# Variants of a nanobody against a ubiquitin Mut7-C domain-containing protein

The target is a ubiquitin Mut7-C domain-containing protein from Desulfovibrionaceae.

Target sequence: MSSVIHLRAFMDLADTFRKKNWSNPKEVEVQGEITGLELLALLGLPEEMVEVIFVNGKAFTPPLAVLTGGDRVALAPPGVPGPYRVLLGFKKMEG

Starting nanobody, numbered sequentially rather than by an antibody scheme: EVQLVESGGGVVQPGGSLRLSCAASGFTFSDYAMSWVRQAPGKGPEWVSSILKNGGAKLYADSVKGRFTISRDNSKNTLYLQMNSLRPEDTALYYCARDSESGYFGAYDVSSQGTLVTVSS

In silico complex, binder last:
Amino acid sequence: MSSVIHLRAFMDLADTFRKKNWSNPKEVEVQGEITGLELLALLGLPEEMVEVIFVNGKAFTPPLAVLTGGDRVALAPPGVPGPYRVLLGFKKMEG
Amino acid sequence: EVQLVESGGGVVQPGGSLRLSCAASGFTFSDYAMSWVRQAPGKGPEWVSSILKNGGAKLYADSVKGRFTISRDNSKNTLYLQMNSLRPEDTALYYCARDSESGYFGAYDVSSQGTLVTVSS
């Protein structure tokens, strides 16, 4: 069965979403797992525009990100200061 | 020769449904993400939907989400768009496009000529 990820774009990427007439957050339908690079290909975004993909508060580079339905996902461009990771709330607390 | 040929357009009343097909030839269809694009009279092209080469993820314009479904059958080299709950503002020339391997912002290197969908009471 397919499900959705909830995709947010930050900073300059939010402007890109606006220019594409995309909501932010935007739902992306997925079946099983996809990689961060597959997500960028679907979105039509070159890899150099996205430095970090946050998945449920944990940071990955696009080749290493793995996404599945229900995930909270955020895209960050190059140069995002470290404090934005805390402000974005993508750091996951277990247990 | 690389070709995309679409079909399934026509005239339908508001609330109706149509299914568009796009037959691909001359390239390895399963290696490419595919998109549907539409162009209403007097307006520029508007991206509608995209699907990964393996069908593993799909993306829709906000204006069609929940009403349109993109799909593909790689064994038949065919891309589909199921359009439900059609509205007059969906009236447009619809065409399919192959996404470029190295494109930015939905760049396409091959597209079809288009099939007209008219939604009118």
């Amino acid at each position: 069965m397919s499900s959705v990820i909830h995709l947010r774009a930050f900073m300059d990427l939010a402007d890109t979403f606006r220019k594409k007439n995309w909501s932010n957050p935007k739902e992306v339908e997925v079946q099983g797992e996809i990689t961060g690079l597959e997500l960028l290909a679907l979105l039509g975004l070159p890899e150099e525009m996205v430095e970090v993909i946050f998945v449920n508060g944990k940071a990955f580079t696009p080749p290493l990100a793995v996404l599945t339905g229900g995930d909270r996902v955020a895209l960050a461009p190059p140069g995002v200061p470290g404090p934005y990771r805390v402000l974005l709330g993508f750091k996951k607390m277990e247990g | 020769e690389v070709q995309l040929v679409e079909s399934g357009g026509g005239v339908v009343q508001p609330g109706g449904s149509l299914r568009l097909s796009c037959a691909a030839s001359g390239f390895t269809f399963s290696d490419y993400a595919m998109s549907w694009v539409r162009q209403a009279p007097g307006k520029g092209p508007e991206w509608v939907s995209s699907i990964l080469k393996n069908g593993g993820a799909k993306l829709y314009a906000d204006s069609v989400k929940g009403r349109f479904t993109i799909s593909r059958d790689n064994s038949k080299n065919t891309l589909y768009l199921q359009m439900n709950s059609l509205r007059p503002e969906d009236t447009a020339l619809y065409y399919c496009a192959r996404d470029s391997e190295s494109g930015y912002f939905g760049a396409y290197d091959v597209s079809s000529q288009g099939t007209l969908v008219t939604v009118s009471s």

Every structure and effect on binding here is a computed prediction, not a measurement.

## L52V/F105M

L52V/F105M is predicted to weaken binding. The shorter valine at binder position 52 keeps target L42 but loses E38. Binder F105 lies against target T16, K20, L45 and M49 and makes a backbone hydrogen bond to G44; methionine trades all of this for contact with target W22. Either loss could matter.

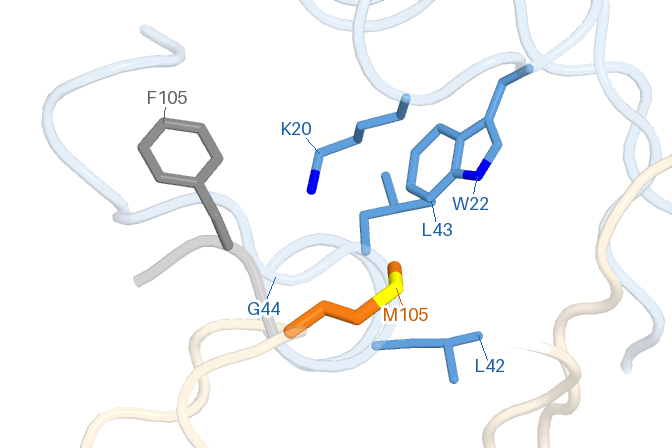
F105M near target K20, W22 and G44, with the old binder laid onto the new pose (old side chain gray, new orange, target blue). The close-ups each come from a single predicted structure, whose polar contacts are dashed; a bond that most other predictions lack is treated as absent in the text.

## K58Y/F105L

Predicted affinity decreases with K58Y/F105L. Binder Y58 keeps the backbone hydrogen bond to target E29 and adds a hydrogen bond to Q31. Binder L105 settles against target K20, W22 and G44, giving up T16, L45 and M49. Binder K65 also stops packing against target E27.

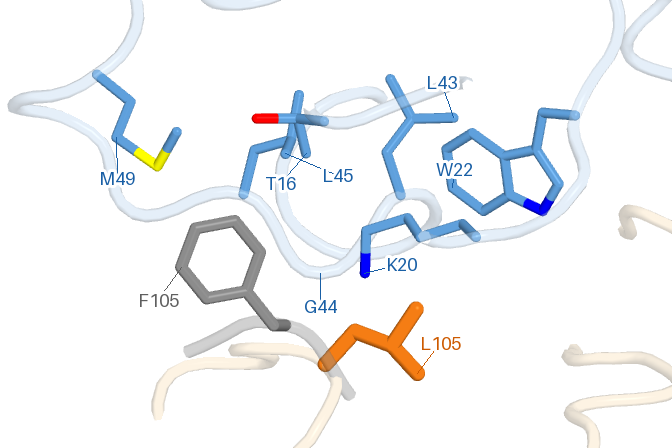
F105L among target T16, K20, W22, G44, L45 and M49.

## L52F/G56V

By the model, the L52F/G56V mutant is far less likely to bind. In the parent sequence, still the starting design, L52 rests on target E38 and L42 while G56 pairs backbones with target Q31. Both changes add bulk, but the mutant cannot be placed reliably, so the cause is unclear.

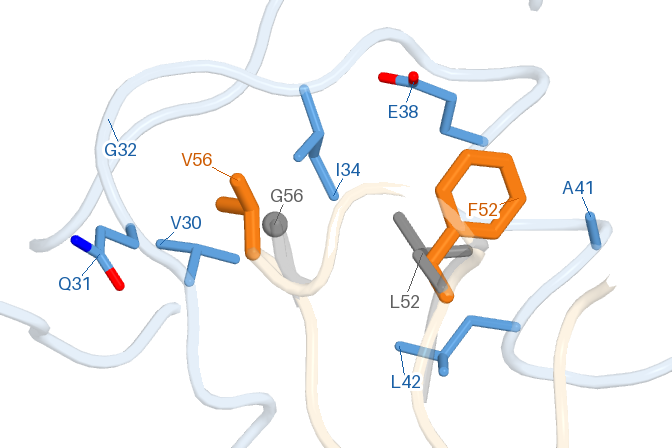
L52F/G56V laid onto the parent's pose, near target Q31, E38 and L42.

## K58H

K58H is predicted to diminish binding sharply. Binder K58 lies alongside target E29, their backbones hydrogen-bonded, and the mutant yields no trustworthy complex. Histidine could in principle make the same bond, so the contacts don't explain the drop.

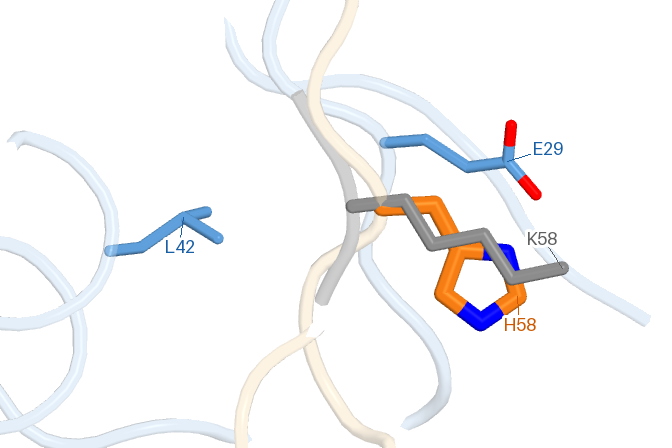
K58H laid onto the parent's pose, with target E29 and L42.

## L52I/N54D

With L52I/N54D, predicted affinity falls steeply. Binder L52 packs against target E38 and N54 grazes it, whereas the mutant has no dependable placement. Aspartate may be repelled by that negatively charged glutamate, though its effect cannot be separated from the isoleucine's.

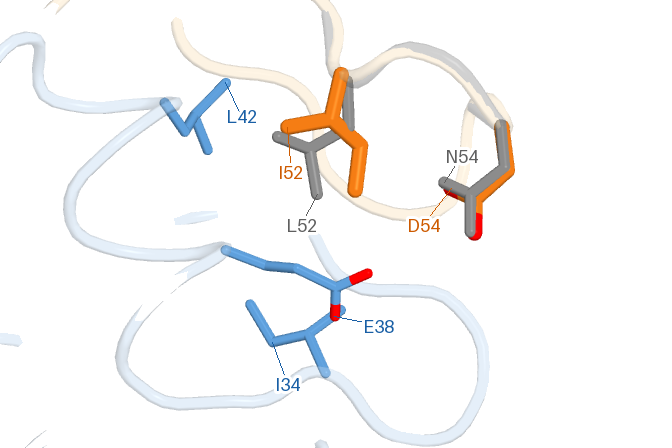
L52I/N54D overlaid on the parent's pose, beside target I34, E38 and L42.

## G56L/F105Y

G56L/F105Y is predicted to strengthen binding greatly. Binder L56 keeps the backbone hydrogen bond to target Q31 and adds side-chain packing there, which glycine cannot offer. Binder Y105 leaves the phenylalanine's contacts for target A41 and G44, and binder K58 gains a salt bridge to target E29. Neither change can take sole credit, and both enter the parent sequence.

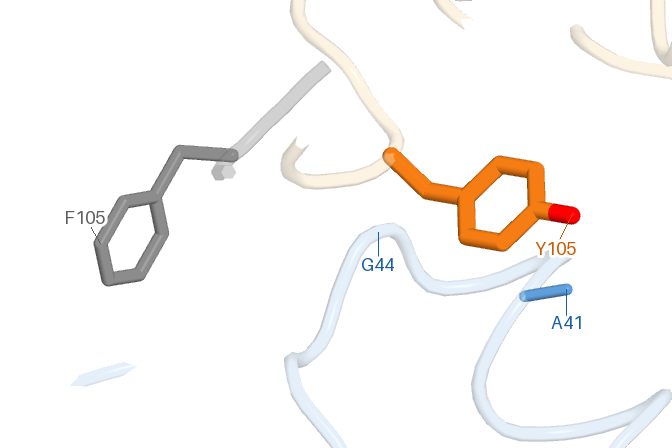
F105Y beside target A41 and G44, with the old binder laid onto the new pose.

## L56I/Y105F

Against the new parent sequence, L56I/Y105F lowers predicted affinity. Binder I56 retains the backbone bond to target Q31, but its side chain shifts to target I34. Without the tyrosine hydroxyl, binder F105 loses target A41 and only brushes G44.

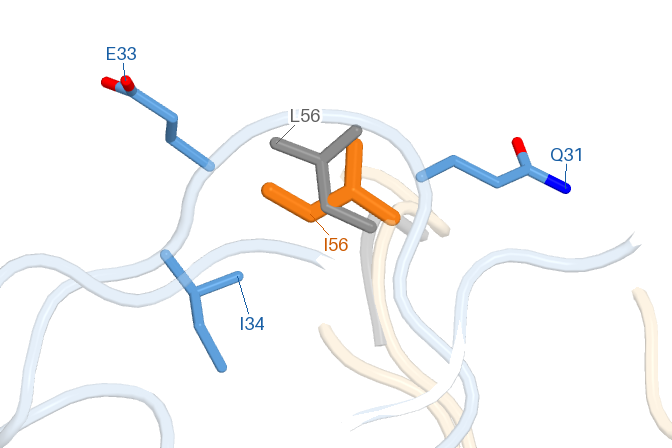
L56I with target Q31, E33 and I34.

## L59G

L59G is predicted to weaken binding severely. Binder L59 nestles among target W22, K26, V28, L42 and L43, a largely hydrophobic patch well suited to leucine. Glycine has no side chain to fill it, probably explaining why no convincing complex emerges.

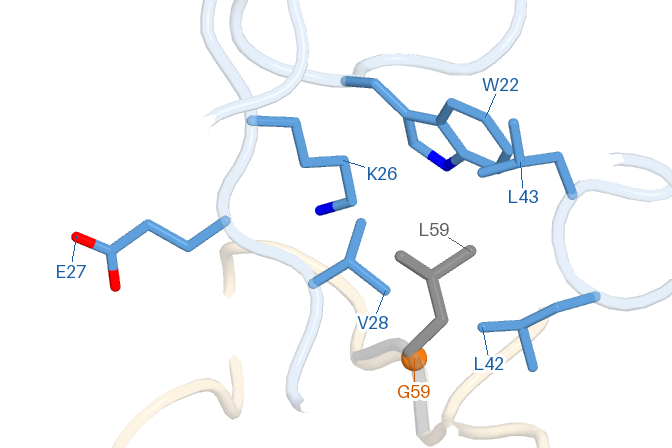
L59G laid onto the parent's pose, among target W22, K26, V28, L42 and L43.

## L56I

On its own, L56I makes the nanobody less likely to bind, by the model. Packing again moves from target Q31 to I34, and binder N54 loses the hydrogen bond it makes to target E38 in the parent sequence. Isoleucine branches closer to the backbone than leucine, a shape that may fit less well here.

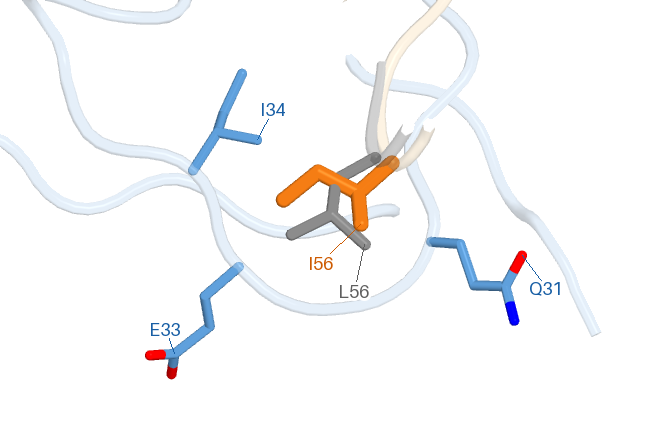
The single change L56I near target Q31, E33 and I34.

## L52D

Predicted affinity drops heavily with L52D. The binder's leucine covers target E38 and L42, and the mutant's position on the target is uncertain. A negative charge between a glutamate and a hydrophobic side chain is plausibly a poor match for both.

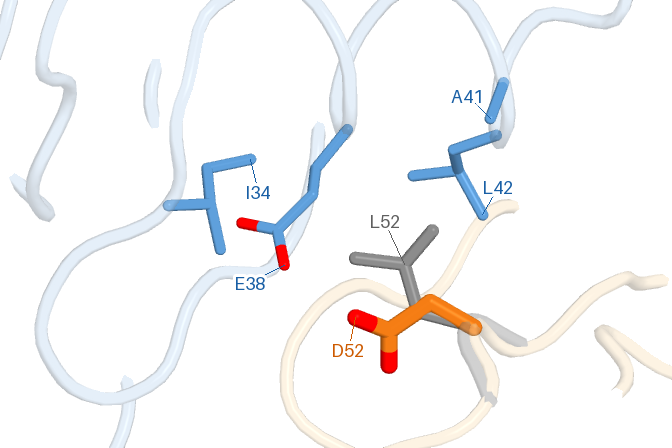
L52D overlaid on the parent's pose, near target E38 and L42.

## L56S/Y104L

L56S/Y104L is predicted to diminish binding. The small serine preserves the backbone bond to target Q31 but not the packing. Binder Y104 leans on target L45 and P46, while leucine there finds no lasting partner. Binder N54 also loses its bond to target E38, and binder K65 its packing against target E27.

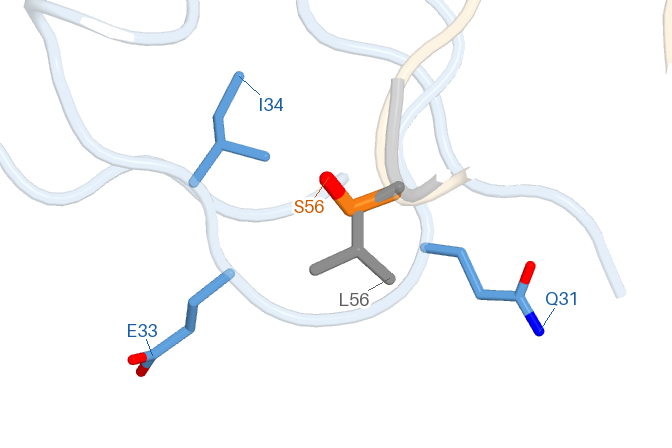
L56S beside target Q31, E33 and I34.

## A33Q

A33Q is predicted to boost binding. Binder A33 makes no consistent contact, but the longer glutamine hydrogen-bonds to the backbone of target A41 and L42. Its amide probably satisfies carbonyls left exposed near the end of that helix. Q33 joins the parent sequence.

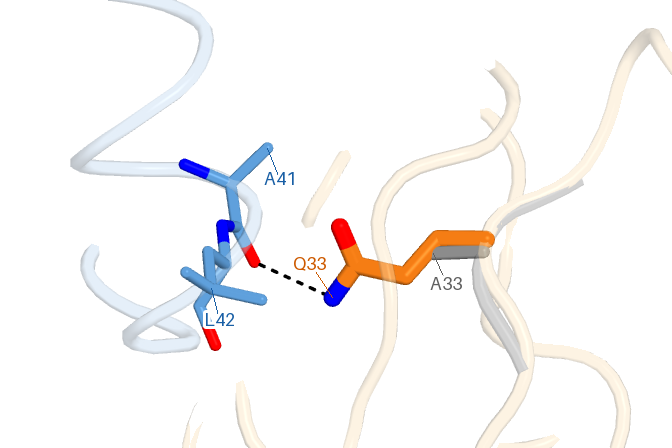
A33Q with target A41 and L42.

## L52G/L56I

Predicted affinity decreases for L52G/L56I. Binder G52 loses target E38 and scarcely reaches L42, and the bond from binder N54 to target E38 disappears. Binder I56 spreads across target Q31, G32 and I34, and binder Q33 adds packing on target L42, apparently without making up the difference.

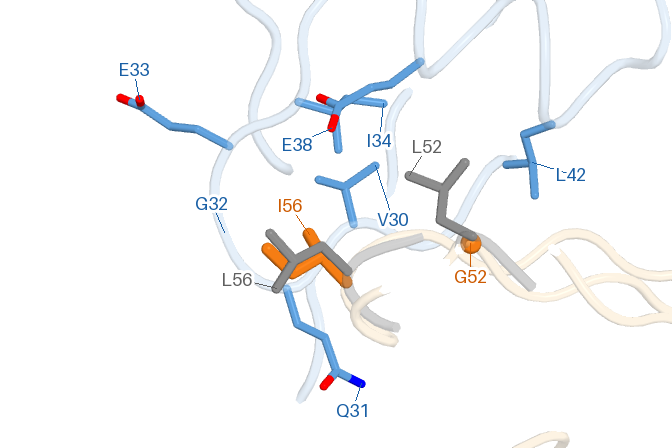
L52G/L56I near target Q31, G32, I34, E38 and L42.

## K58T/Y105F

K58T/Y105F leaves predicted affinity essentially unchanged. Binder T58 keeps the backbone bond to target E29 but loses the packing and salt bridge, while binder K65 forms its own bridge to E29, perhaps compensating. Binder F105 holds onto target G44 and exchanges P46 for K20 and W22. Neither change is carried forward.

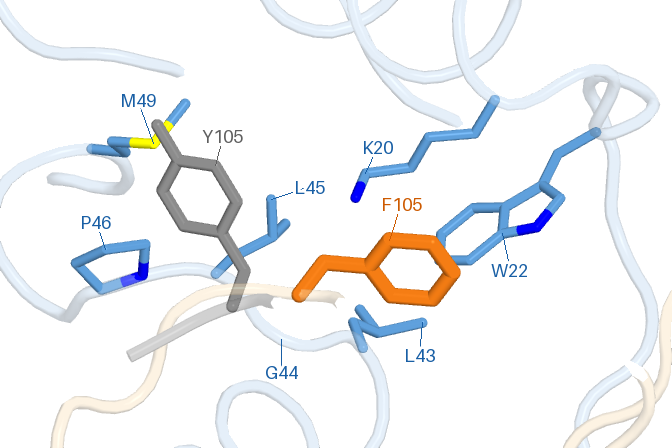
Y105F among target K20, W22, G44 and P46.

## A57R

The A57R mutant is much less likely to bind, according to the model. Binder A57 tucks its methyl group against target I34, between two binder residues that bond to the target's backbone. No reliable arrangement is found with arginine, which may be too long and too charged for this spot.

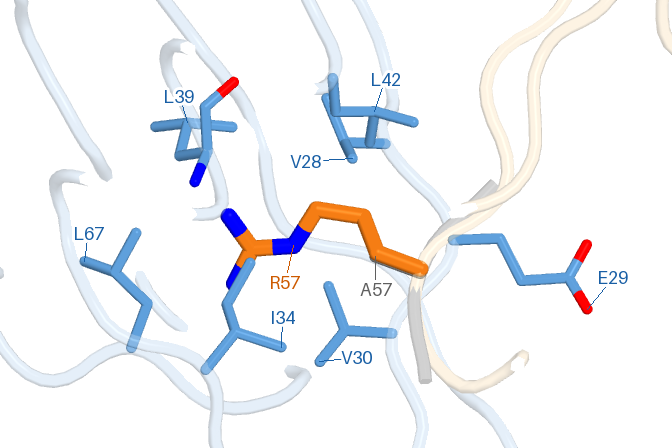
A57R laid onto the parent's pose, near target V30, I34, L39 and L42.

## S50T/L59G

S50T/L59G brings a large decrease in predicted affinity. Binder T50 packs against target L42, which serine only skims. Binder G59, however, retains just a faint touch on L42 from the leucine's whole patch, and binder Q33 loses its bond to that residue's backbone. Given its effect alone, L59G is the likely cause.

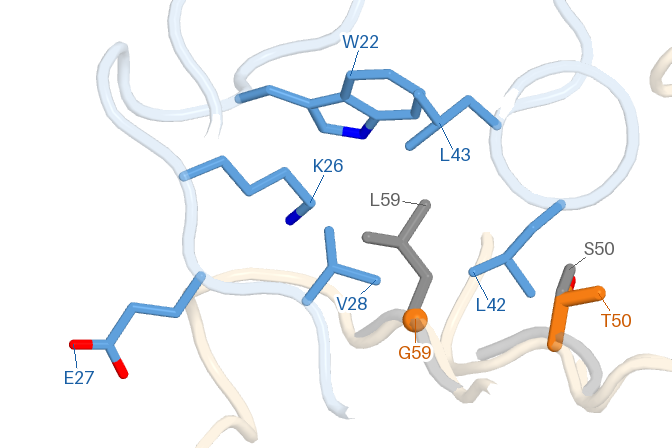
S50T/L59G with target W22, K26, V28, L42 and L43.

## Q33I/L56I

Q33I/L56I is predicted to weaken binding. Binder I33 touches target A41, but its nonpolar side chain cannot reproduce glutamine's hydrogen bonds. Binder I56 contacts target Q31 and I34, and binder N54 again loses its bond to target E38. Since L56I is unfavorable alone, the share due to Q33I is uncertain.

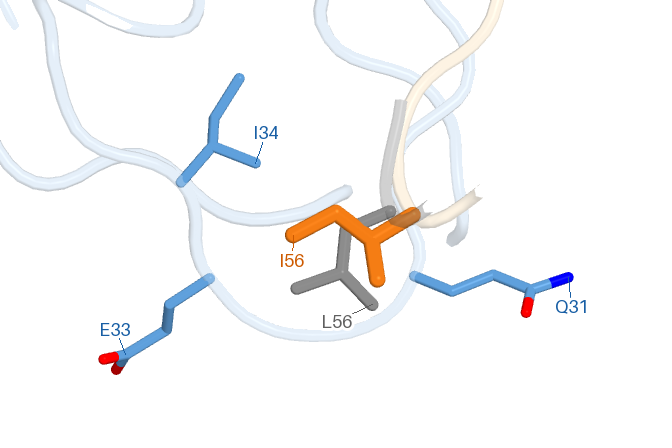
L56I alongside target Q31, E33 and I34.

## A33Q/G56L/F105Y

The best design of the series carries A33Q/G56L/F105Y. It is predicted to bind far more strongly than the starting nanobody, and its interface is modelled with confidence.

Final sequence: EVQLVESGGGVVQPGGSLRLSCAASGFTFSDYQMSWVRQAPGKGPEWVSSILKNGLAKLYADSVKGRFTISRDNSKNTLYLQMNSLRPEDTALYYCARDSESGYYGAYDVSSQGTLVTVSS

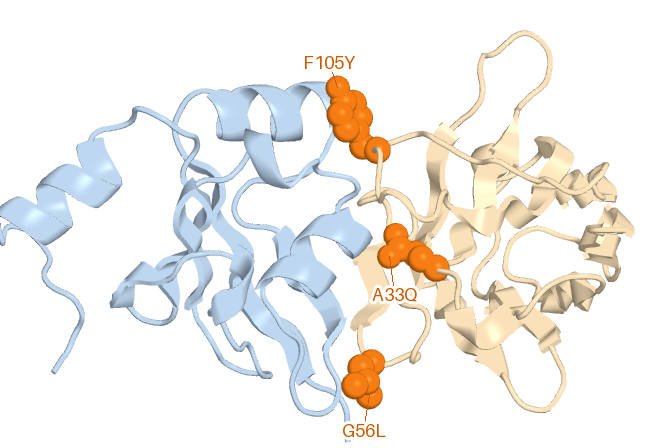
The final complex, with the target pale blue, the binder pale orange and the side chains changed by A33Q/G56L/F105Y as orange spheres.

## What this target wants from a binder

The predictions favor a binder whose residues 56 and 58 pair backbones with target Q31 and E29, with leucine at 59 filling the hydrophobic patch around target W22, V28, L42 and L43. They also favor leucine at 52 over target E38 and L42, leucine at 56 against target Q31, and a small alanine at 57 against target I34.

Polar contacts surround this core. Glutamine at binder position 33 reaches the backbone of target A41 and L42, N54 bonds to target E38, and D62 and K65 form salt bridges with target K26 and E27, respectively. The best-ranked designs have an aromatic ring at 105 near target G44, although no mutant isolates that position.

The predictions argue most clearly against glycine at binder position 59, aspartate at 52, arginine at 57 and histidine at 58, and less strongly against isoleucine at 56.